# Side-chain changes in a nanobody directed at a Marinilactibacillus phosphoribosyltransferase domain-containing protein

The starting design was a 121-residue nanobody (VHH), modelled against helices and adjoining loops of a phosphoribosyltransferase domain-containing protein from Marinilactibacillus. The target sequence may represent a single domain of that protein. All structures, and every gain, loss or lack of effect described here, were computed rather than measured.

Target sequence: MNKCVWCKREIITNFSISQLLTFTKIEPRVVCGTCALKFDTIKLDLCCPKCHRKQLDKSICQDCMNWQKIYPDYPFSHYALYSYDEFGKEWMERFKFTGDIRVAKMVADSLAKVISGYKAIDMIIPIPISKKSFARRGFNQTEILLKTAGVSFIQVLENKSIESNQASKNRRERLETVQPFSIKKEMKPKLCNKNVMIIDDVYTTGRTILFAVECVLAAGARNVKTLSLFR

Starting nanobody: QVQLVESGGGLVQPGGSLRLSCAASGRTSSSSFINWVRQPPGKGLEWVSGIFLHSGTTTYADSVEGRFTIIRDNDKKMVYLQMTSLKTEDTAVYYCAKGYNGGNIGTLTYEGQGTQVTVSS

Folding the sequences together gives this model.
């Protein structure tokens, strides 16, 4: 009766004789082996060490060198699980826009495992969804990922930018950037001297996540780590 | 090395206004977040306000919010603190500092002599 959440084919589970004879707890699989292998796991020796951009070596990429000029006194470090390739885009389309939230189970265990590897994180903060995106989609995709992974989080940020659709800005305004996030007023004292992790679904240029980092640092956080599913 | 130099302090009556200046000498790109901190007479340092030079994102201590405005001028390599509705408890030496406040005033770097603000009848 188990079908893969992605391809819908029946999952055939082979048990060892040891598993059958011991009455060991048998966890049902929700992703077939073929679909599980479609994610392009980022190799740490073949990516930018600062943002996990996939590349042929471990050099710092040009985008990160540019961000280091803007934030010279912040030791920026971003972790991404998977490369944002054709499958990653297809998965994201099905998850975010078709609304098949069950596909979150394909990455939930990996996400939880990576997060559990971080020591001394006091708060996990998802990037907030804009009002326009929520009206279209009906859910915050990053919250669904965290819930499916069994990871506790707190919504600290809100998206208040009237001009959050930066792709529509003309070429004169590309050099001007408006902060799209604010800290919920009641949450500001809770950030003081805390180690926090900010989580988003996709890291592209880093602009969105660095704006969230600014808000959290300005509110008094001690350290900020950032993580995304895709890079 | 960037050195931050404060100016613009003085004596002012309660309810008055004053504008402090912070001049950055050398390379201003060595700091992303500039702060004002103050030391009231006989007390420790307290954080007042901060600004990200790239985005202009600002933050304020509760005691000054609505009365003080932090302003940047990246072309002139200046950061200002516009103070209005001044109170006697605003009397302090004001310093310009770099680094992330984080609720950890000890992580900030102070290089100038500061500028004295005295609010007295």
């Amino acid at each position: 009766m188990n079908k893969c959440v992605w391809c819908k084919r029946e999952i055939i589970t082979n048990f060892s004789i040891s598993q059958l004879l011991t009455f060991t707890k048998i966890e049902p699989r929700v992703v077939c082996g073929t679909c599980a292998l479609k994610f392009d796991t980022i190799k740490l020796d073949l990516c930018c060490p600062k943002c996990h951009r996939k590349q042929l070596d471990k050099s710092i990429c040009q985008d990160c060198m540019n961000w280091q000029k803007i934030y010279p006194d912040y030791p920026f470090s971003h972790y991404a699980l998977y490369s944002y390739d054709e499958f990653g885009k297809e998965w994201m389309e099905r998850f975010k826009f078709t609304g098949d939230i069950r596909v979150a189970k394909m990455v939930a265990d990996s996400l939880a495992k990576v997060i559990s590897g971080y020591k001394a994180i006091d708060m996990i903060i998802p990037i907030p969804i804009s009002k326009k995106s929520f009206a279209r989609r009906g859910f915050n995709q990053t919250e669904i990922l965290l819930k499916t992974a069994g990871v506790s989080f707190i919504q600290v940020l809100e998206n208040k930018s009237i001009e959050s659709n930066q792709a529509s800005k003309n070429r004169r305004e590309r050099l001007e950037t408006v902060q799209p996030f604010s800290i919920k007023k009641e949450m500001k004292p809770k950030l003081c001297n805390k180690n926090v992790m900010i989580i988003d679904d996709v890291y592209t240029t880093g602009r969105t996540i660095l704006f969230a980092v600014e808000c959290v640092l300005a509110a008094g956080a001690r350290n900020v780590k950032t993580l995304s599913l895709f890079r | 090395q960037v050195q931050l130099v404060e100016s613009g302090g003085g004596l002012v009556q309660p309810g008055g206004s004053l504008r402090l200046s912070c001049a950055a000498s050398g390379r201003t790109s060595s700091s992303s977040f500039i702060n004002w901190v103050r030391q009231p007479p006989g007390k420790g340092l307290e954080w007042v306000s901060g600004i990200f030079l790239h985005s202009g994102t600002t933050t304020y201590a509760d005691s000054v919010e609505g009365r003080f405005t932090i302003i940047r001028d990246n072309d002139k390599k200046m950061v200002y603190l516009q103070m209005t509705s001044l109170k006697t408890e605003d009397t302090a030496v004001y310093y310009c500092a770099k680094g992330y406040n984080g609720g950890n005033i000890g992580t900030l770097t102070y290089e100038g002599q500061g500028t004295q603000v005295t609010v007295s009848s």

Residues were numbered sequentially along each chain, without an antibody numbering scheme. In and beside the nanobody's second binding loop (CDR2), Phe52 lay against target Glu214, Leu217 and Ala218, and His54 touched target Ile70. Binder Ser55 rested on target Phe211 and hydrogen-bonded to Glu214, while binder Thr57 bonded to both Gln179 and Glu214. Binder Thr59 and the Tyr60 backbone bonded to target Lys188, and Thr59 also engaged Ala218. In CDR1, Ser32 met target Tyr71 and Asp73. In CDR3, Tyr100 contacted target Asp73, Tyr74 and Leu217, and Gly103 formed a backbone hydrogen bond with target Gly220. Each mutant was compared with the template, meaning the best design up to that point.

(1) With p.Thr57Glu, predicted affinity was probably lower, and the starting design remained the template. Glutamate formed a salt bridge with target Lys160 and lay against Gln179, but the threonine's hydrogen bonds to Gln179 and Glu214 were gone, as was the bond from binder Thr59 to the target Ala218 backbone. A longer, negatively charged side chain may have fitted poorly beside the acidic Glu214.

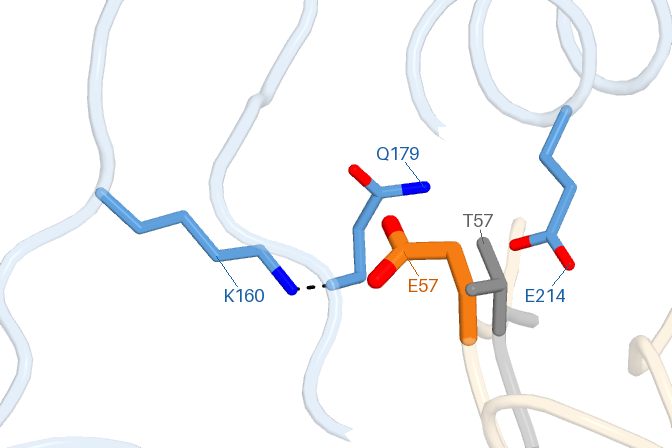
Binder p.Thr57Glu with target Lys160, Gln179 and Glu214, showing the old side chain in gray, the new one in orange and target residues in blue. In every panel, a dashed line is a polar contact in that particular model; the text counts only contacts that most of the models share.

(2) The p.His54Leu mutant was predicted to bind far worse and was set aside. Histidine had rested against target Ile70, whereas the leucine mutant could not be placed reliably on the target. The flat ring or its polar nitrogens may have mattered, but the Ile70 contact alone did not explain so large a loss.

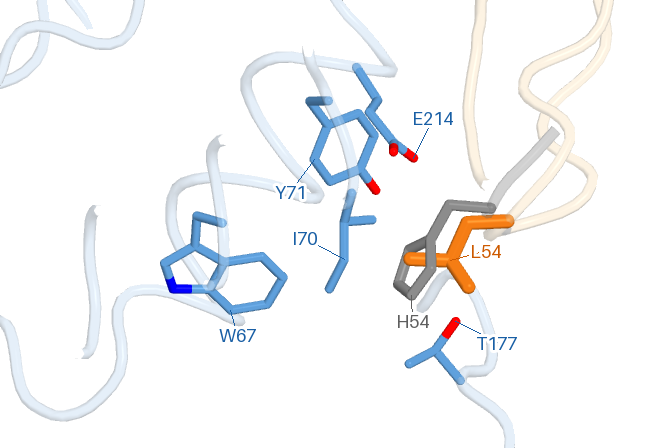
Binder p.His54Leu with target Trp67, Ile70, Tyr71, Thr177 and Glu214.

(3) The change p.Ser32Gly increased predicted affinity, and this mutant became the template. Serine had touched target Tyr71 and hydrogen-bonded to Asp73 through both side chain and backbone. Glycine instead bonded backbone to backbone with target Ile70, and the nanobody shifted. Binder Ser31 now reached target Ile70 and bonded to the Lys69 backbone, while binder Phe52 gained contact with target Tyr71. Glycine's small size and backbone freedom plausibly let CDR1 settle against the end of this target helix.

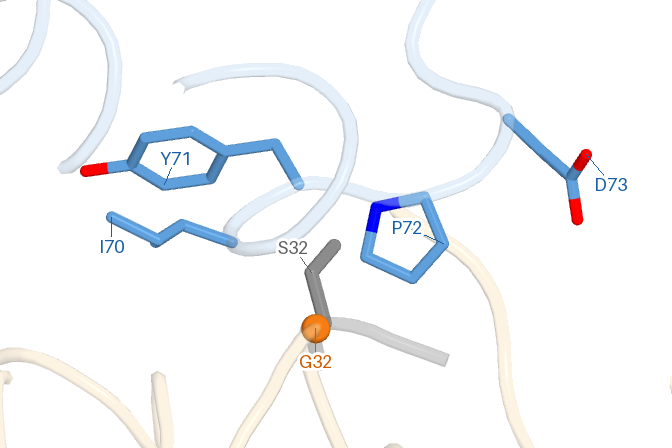
Binder p.Ser32Gly with target Ile70, Tyr71, Pro72 and Asp73.

(4) For p.Thr57Ile, predicted binding was reduced, and the template was kept. Isoleucine lay against target Gln179, Glu214 and Cys215 but could not reproduce the threonine's hydrogen bonds to the first two. The change both removed a hydroxyl and added bulk beside polar residues, and this mutant alone could not separate those effects.

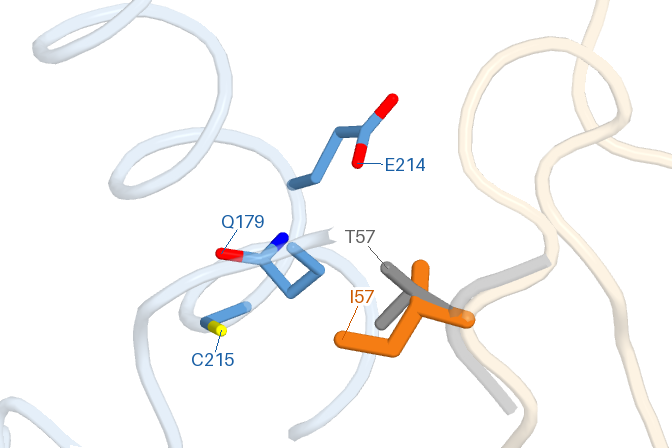
Binder p.Thr57Ile with target Gln179, Glu214 and Cys215.

(5) The change p.Phe52Ala was predicted to destabilize the complex and was not retained. The phenyl ring had spanned target Tyr71, Glu214 and Ala218, whereas alanine reached only Glu214. The hydrogen bonds from binder Ser31 and Gly32 to the target backbone also disappeared. New contacts from binder Phe33 to target Leu217 and Ala218, and from binder Tyr100 to the target Arg222 backbone, apparently did not compensate. The ring seemed to link two separate stretches of the target.

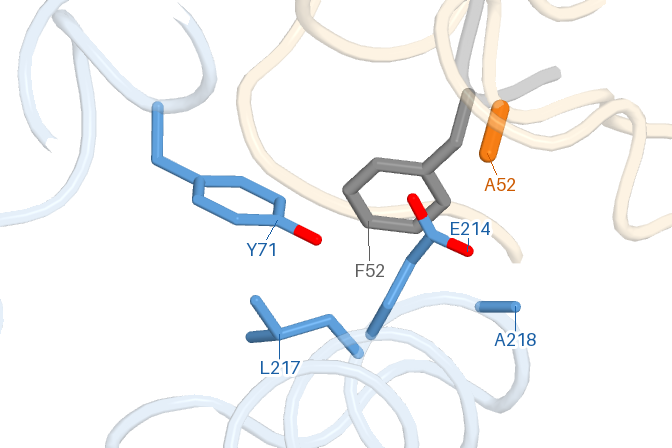
Binder p.Phe52Ala with target Tyr71, Glu214, Leu217 and Ala218.

(6) With p.Phe52Leu, predicted affinity decreased sharply, leaving the template in place. No dependable binding arrangement emerged to compare with the ring's contacts on target Tyr71, Glu214 and Ala218. Leucine is nonpolar but branched rather than flat, so hydrophobicity alone appeared insufficient here.

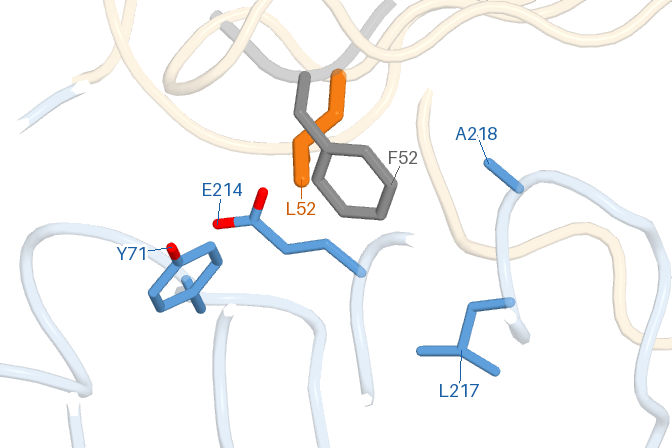
Binder p.Phe52Leu with target Tyr71, Glu214, Leu217 and Ala218.

(7) The p.Phe52Arg mutant had much lower predicted affinity and was dropped. Its position on the target was uncertain, so no new contacts could be assigned. Arginine could in principle pair with target Glu214, but a flexible, charged side chain was presumably a poor replacement for a ring lying between target Tyr71 and Ala218.

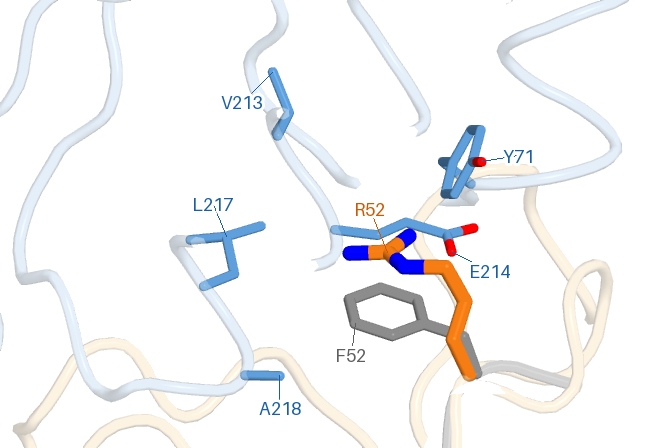
Binder p.Phe52Arg, laid onto the template's pose, with target Tyr71, Val213, Glu214, Leu217 and Ala218.

(8) For p.Phe52His, predicted binding was greatly reduced, and phenylalanine stayed. The mutant gave no trustworthy model of the complex. Histidine is aromatic but smaller and more polar, which suggested that the site favored both the shape and the nonpolar face of phenylalanine. The contacts did not explain why alanine cost less than the larger replacements.

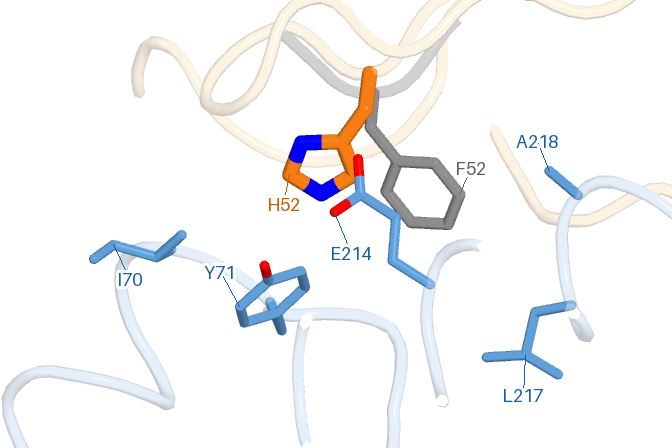
Binder p.Phe52His with target Ile70, Tyr71, Glu214, Leu217 and Ala218.

(9) The change p.Ser55Lys was predicted to destabilize the complex severely and was not carried forward. Serine had sat against target Phe211 while hydrogen-bonding to Glu214; with lysine, the nanobody had no well-defined placement. Although its charge complemented Glu214, the long side chain may not have fitted the space that serine occupied.

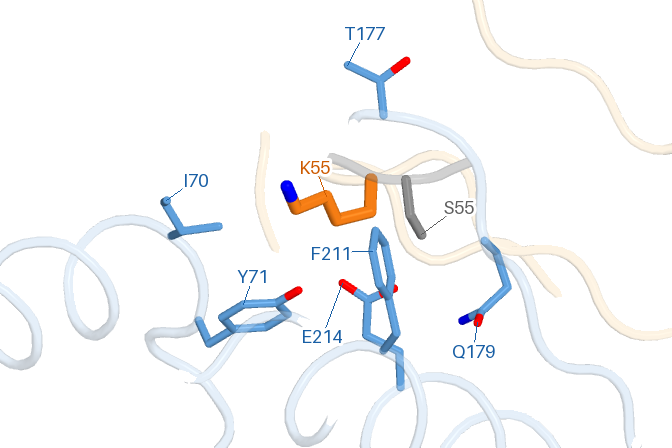
Binder p.Ser55Lys with target Ile70, Tyr71, Thr177, Gln179, Phe211 and Glu214.

(10) With p.Thr57Val, predicted binding was essentially unchanged, and the template kept its threonine. Valine touched target Gln179 without the former hydrogen bonds to Gln179 and Glu214. Binder Ser55 also lost contact with target Phe211, and the binder Tyr60 backbone lost its bond to target Lys188. Because valine closely matches threonine in shape, while isoleucine and glutamate are larger, size appeared to matter more here than the hydroxyl.

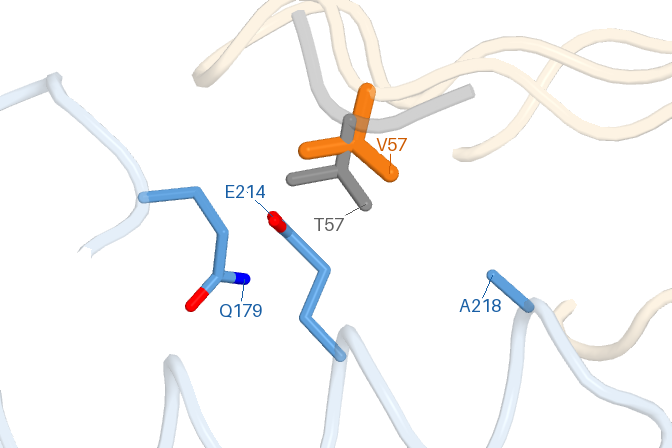
Binder p.Thr57Val with target Gln179, Glu214 and Ala218.

(11) The p.Ser55Asn mutant was predicted to bind worse and was discarded. Asparagine preserved a hydrogen bond to target Glu214 but not the contact with Phe211. Binder His54 gained contact with target Tyr71 and bonds to Tyr71 and Glu214, while binder Thr57 and Thr59 lost their respective bonds to Glu214 and the Ala218 backbone. Even modest extra bulk seemed to disturb the network around Glu214.

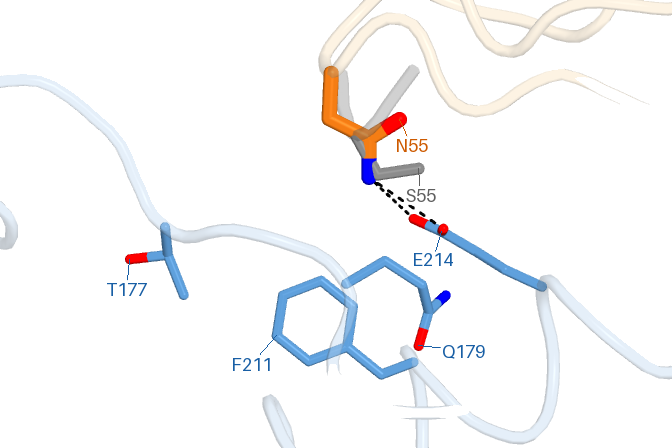
Binder p.Ser55Asn with target Thr177, Gln179, Phe211 and Glu214.

(12) For p.Ser31Gly, predicted affinity was higher, and the change joined p.Ser32Gly in the template. Serine had hydrogen-bonded to the target Lys69 backbone and lain against Ile70 and Pro72, whereas glycine only grazed these residues. The bond from the binder Tyr60 backbone to target Lys188 was also lost. The contacts therefore did not explain the gain, although a second glycine may have eased strain in CDR1.

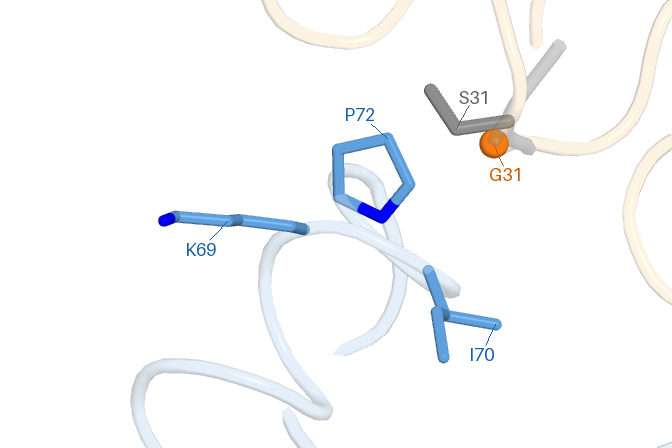
Binder p.Ser31Gly with target Lys69, Ile70 and Pro72.

(13) The change p.Gly102Val was predicted to stabilize the complex and was added to the template. In CDR3, glycine had made a backbone hydrogen bond with target Leu217, while valine made only glancing contact with Leu217 and Gly220. Binder Phe52 exchanged contact with target Ala218 for Leu217, and binder Thr57 and Tyr60 gained bonds to target Gln179 and Lys188, respectively. Binder Tyr100 no longer rested on target Asp73, nor binder Asn101 on Leu217. The benefit may thus have arisen indirectly, through small adjustments across the interface.

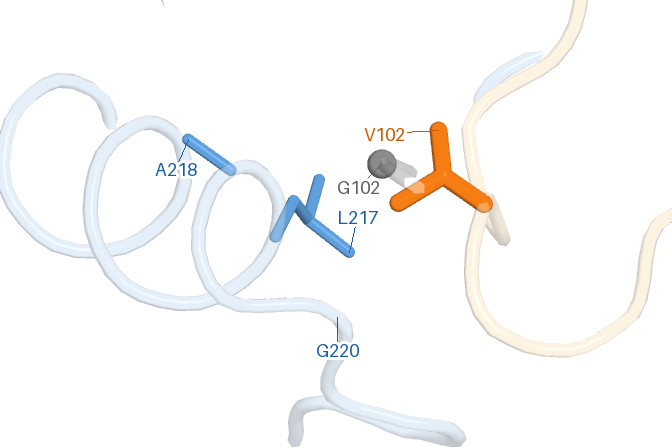
Binder p.Gly102Val with target Leu217, Ala218 and Gly220.

(14) With p.Ser55Arg, predicted affinity was far lower, and the template stood. Arginine kept the contact with target Phe211, formed a salt bridge with Glu214 and hydrogen-bonded to Tyr71 and the Thr177 backbone. The nanobody shifted, bringing binder Phe33 onto target Leu217 and Ala218 and pairing binder Lys98 with target Asp73. However, binder Phe52, His54 and Thr57 lost their respective interactions with target Leu217, Phe211 and Gln179. Accommodating the large side chain apparently unseated CDR2, at a cost that outweighed the new salt bridges.

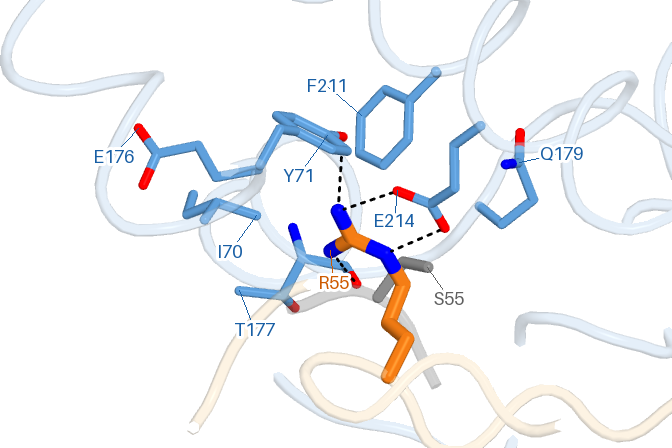
Binder p.Ser55Arg with target Ile70, Tyr71, Glu176, Thr177, Gln179, Phe211 and Glu214.

The best design overall was mutant 13, carrying p.Ser31Gly/p.Ser32Gly/p.Gly102Val. It was predicted to bind far better than the starting design, and its interface was modelled with confidence.

Final nanobody: QVQLVESGGGLVQPGGSLRLSCAASGRTSSGGFINWVRQPPGKGLEWVSGIFLHSGTTTYADSVEGRFTIIRDNDKKMVYLQMTSLKTEDTAVYYCAKGYNVGNIGTLTYEGQGTQVTVSS

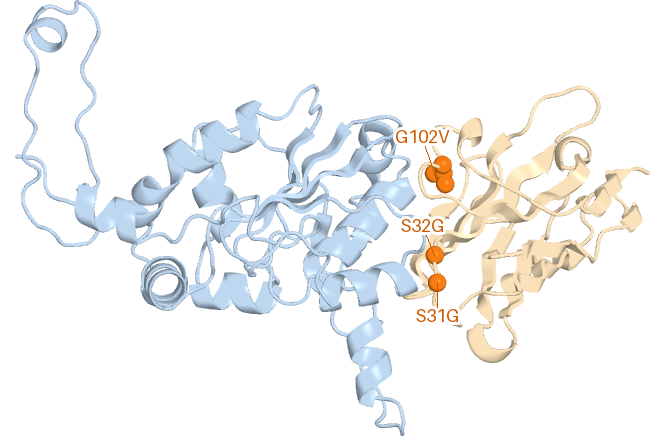
The whole final complex, with the target in pale blue, the binder in pale orange and the changes p.Ser31Gly/p.Ser32Gly/p.Gly102Val as orange spheres.

Against this target, the predictions favored an interface built around CDR2. Binder position 52 was best served by phenylalanine, spanning target Tyr71, Glu214 and Leu217. His54, against target Ile70, Thr177 and Phe211, was strongly preferred to leucine, the only alternative tried. Position 55 favored a small serine beside target Phe211 and Glu214, and position 57 a compact threonine or valine beside target Gln179. Binder Thr59 on target Ala218, the binder Tyr60 backbone on Lys188, and binder Tyr100 on Tyr71, Pro72, Tyr74 and Leu217 completed the interface but were not varied.

Around this core, the predictions favored glycine at binder positions 31 and 32, the latter bonding to the target Ile70 backbone, and valine over glycine at 102. They disfavored replacing the rings at 52 and 54 or enlarging the side chains at 55 and 57, even where a charged replacement offered a salt bridge.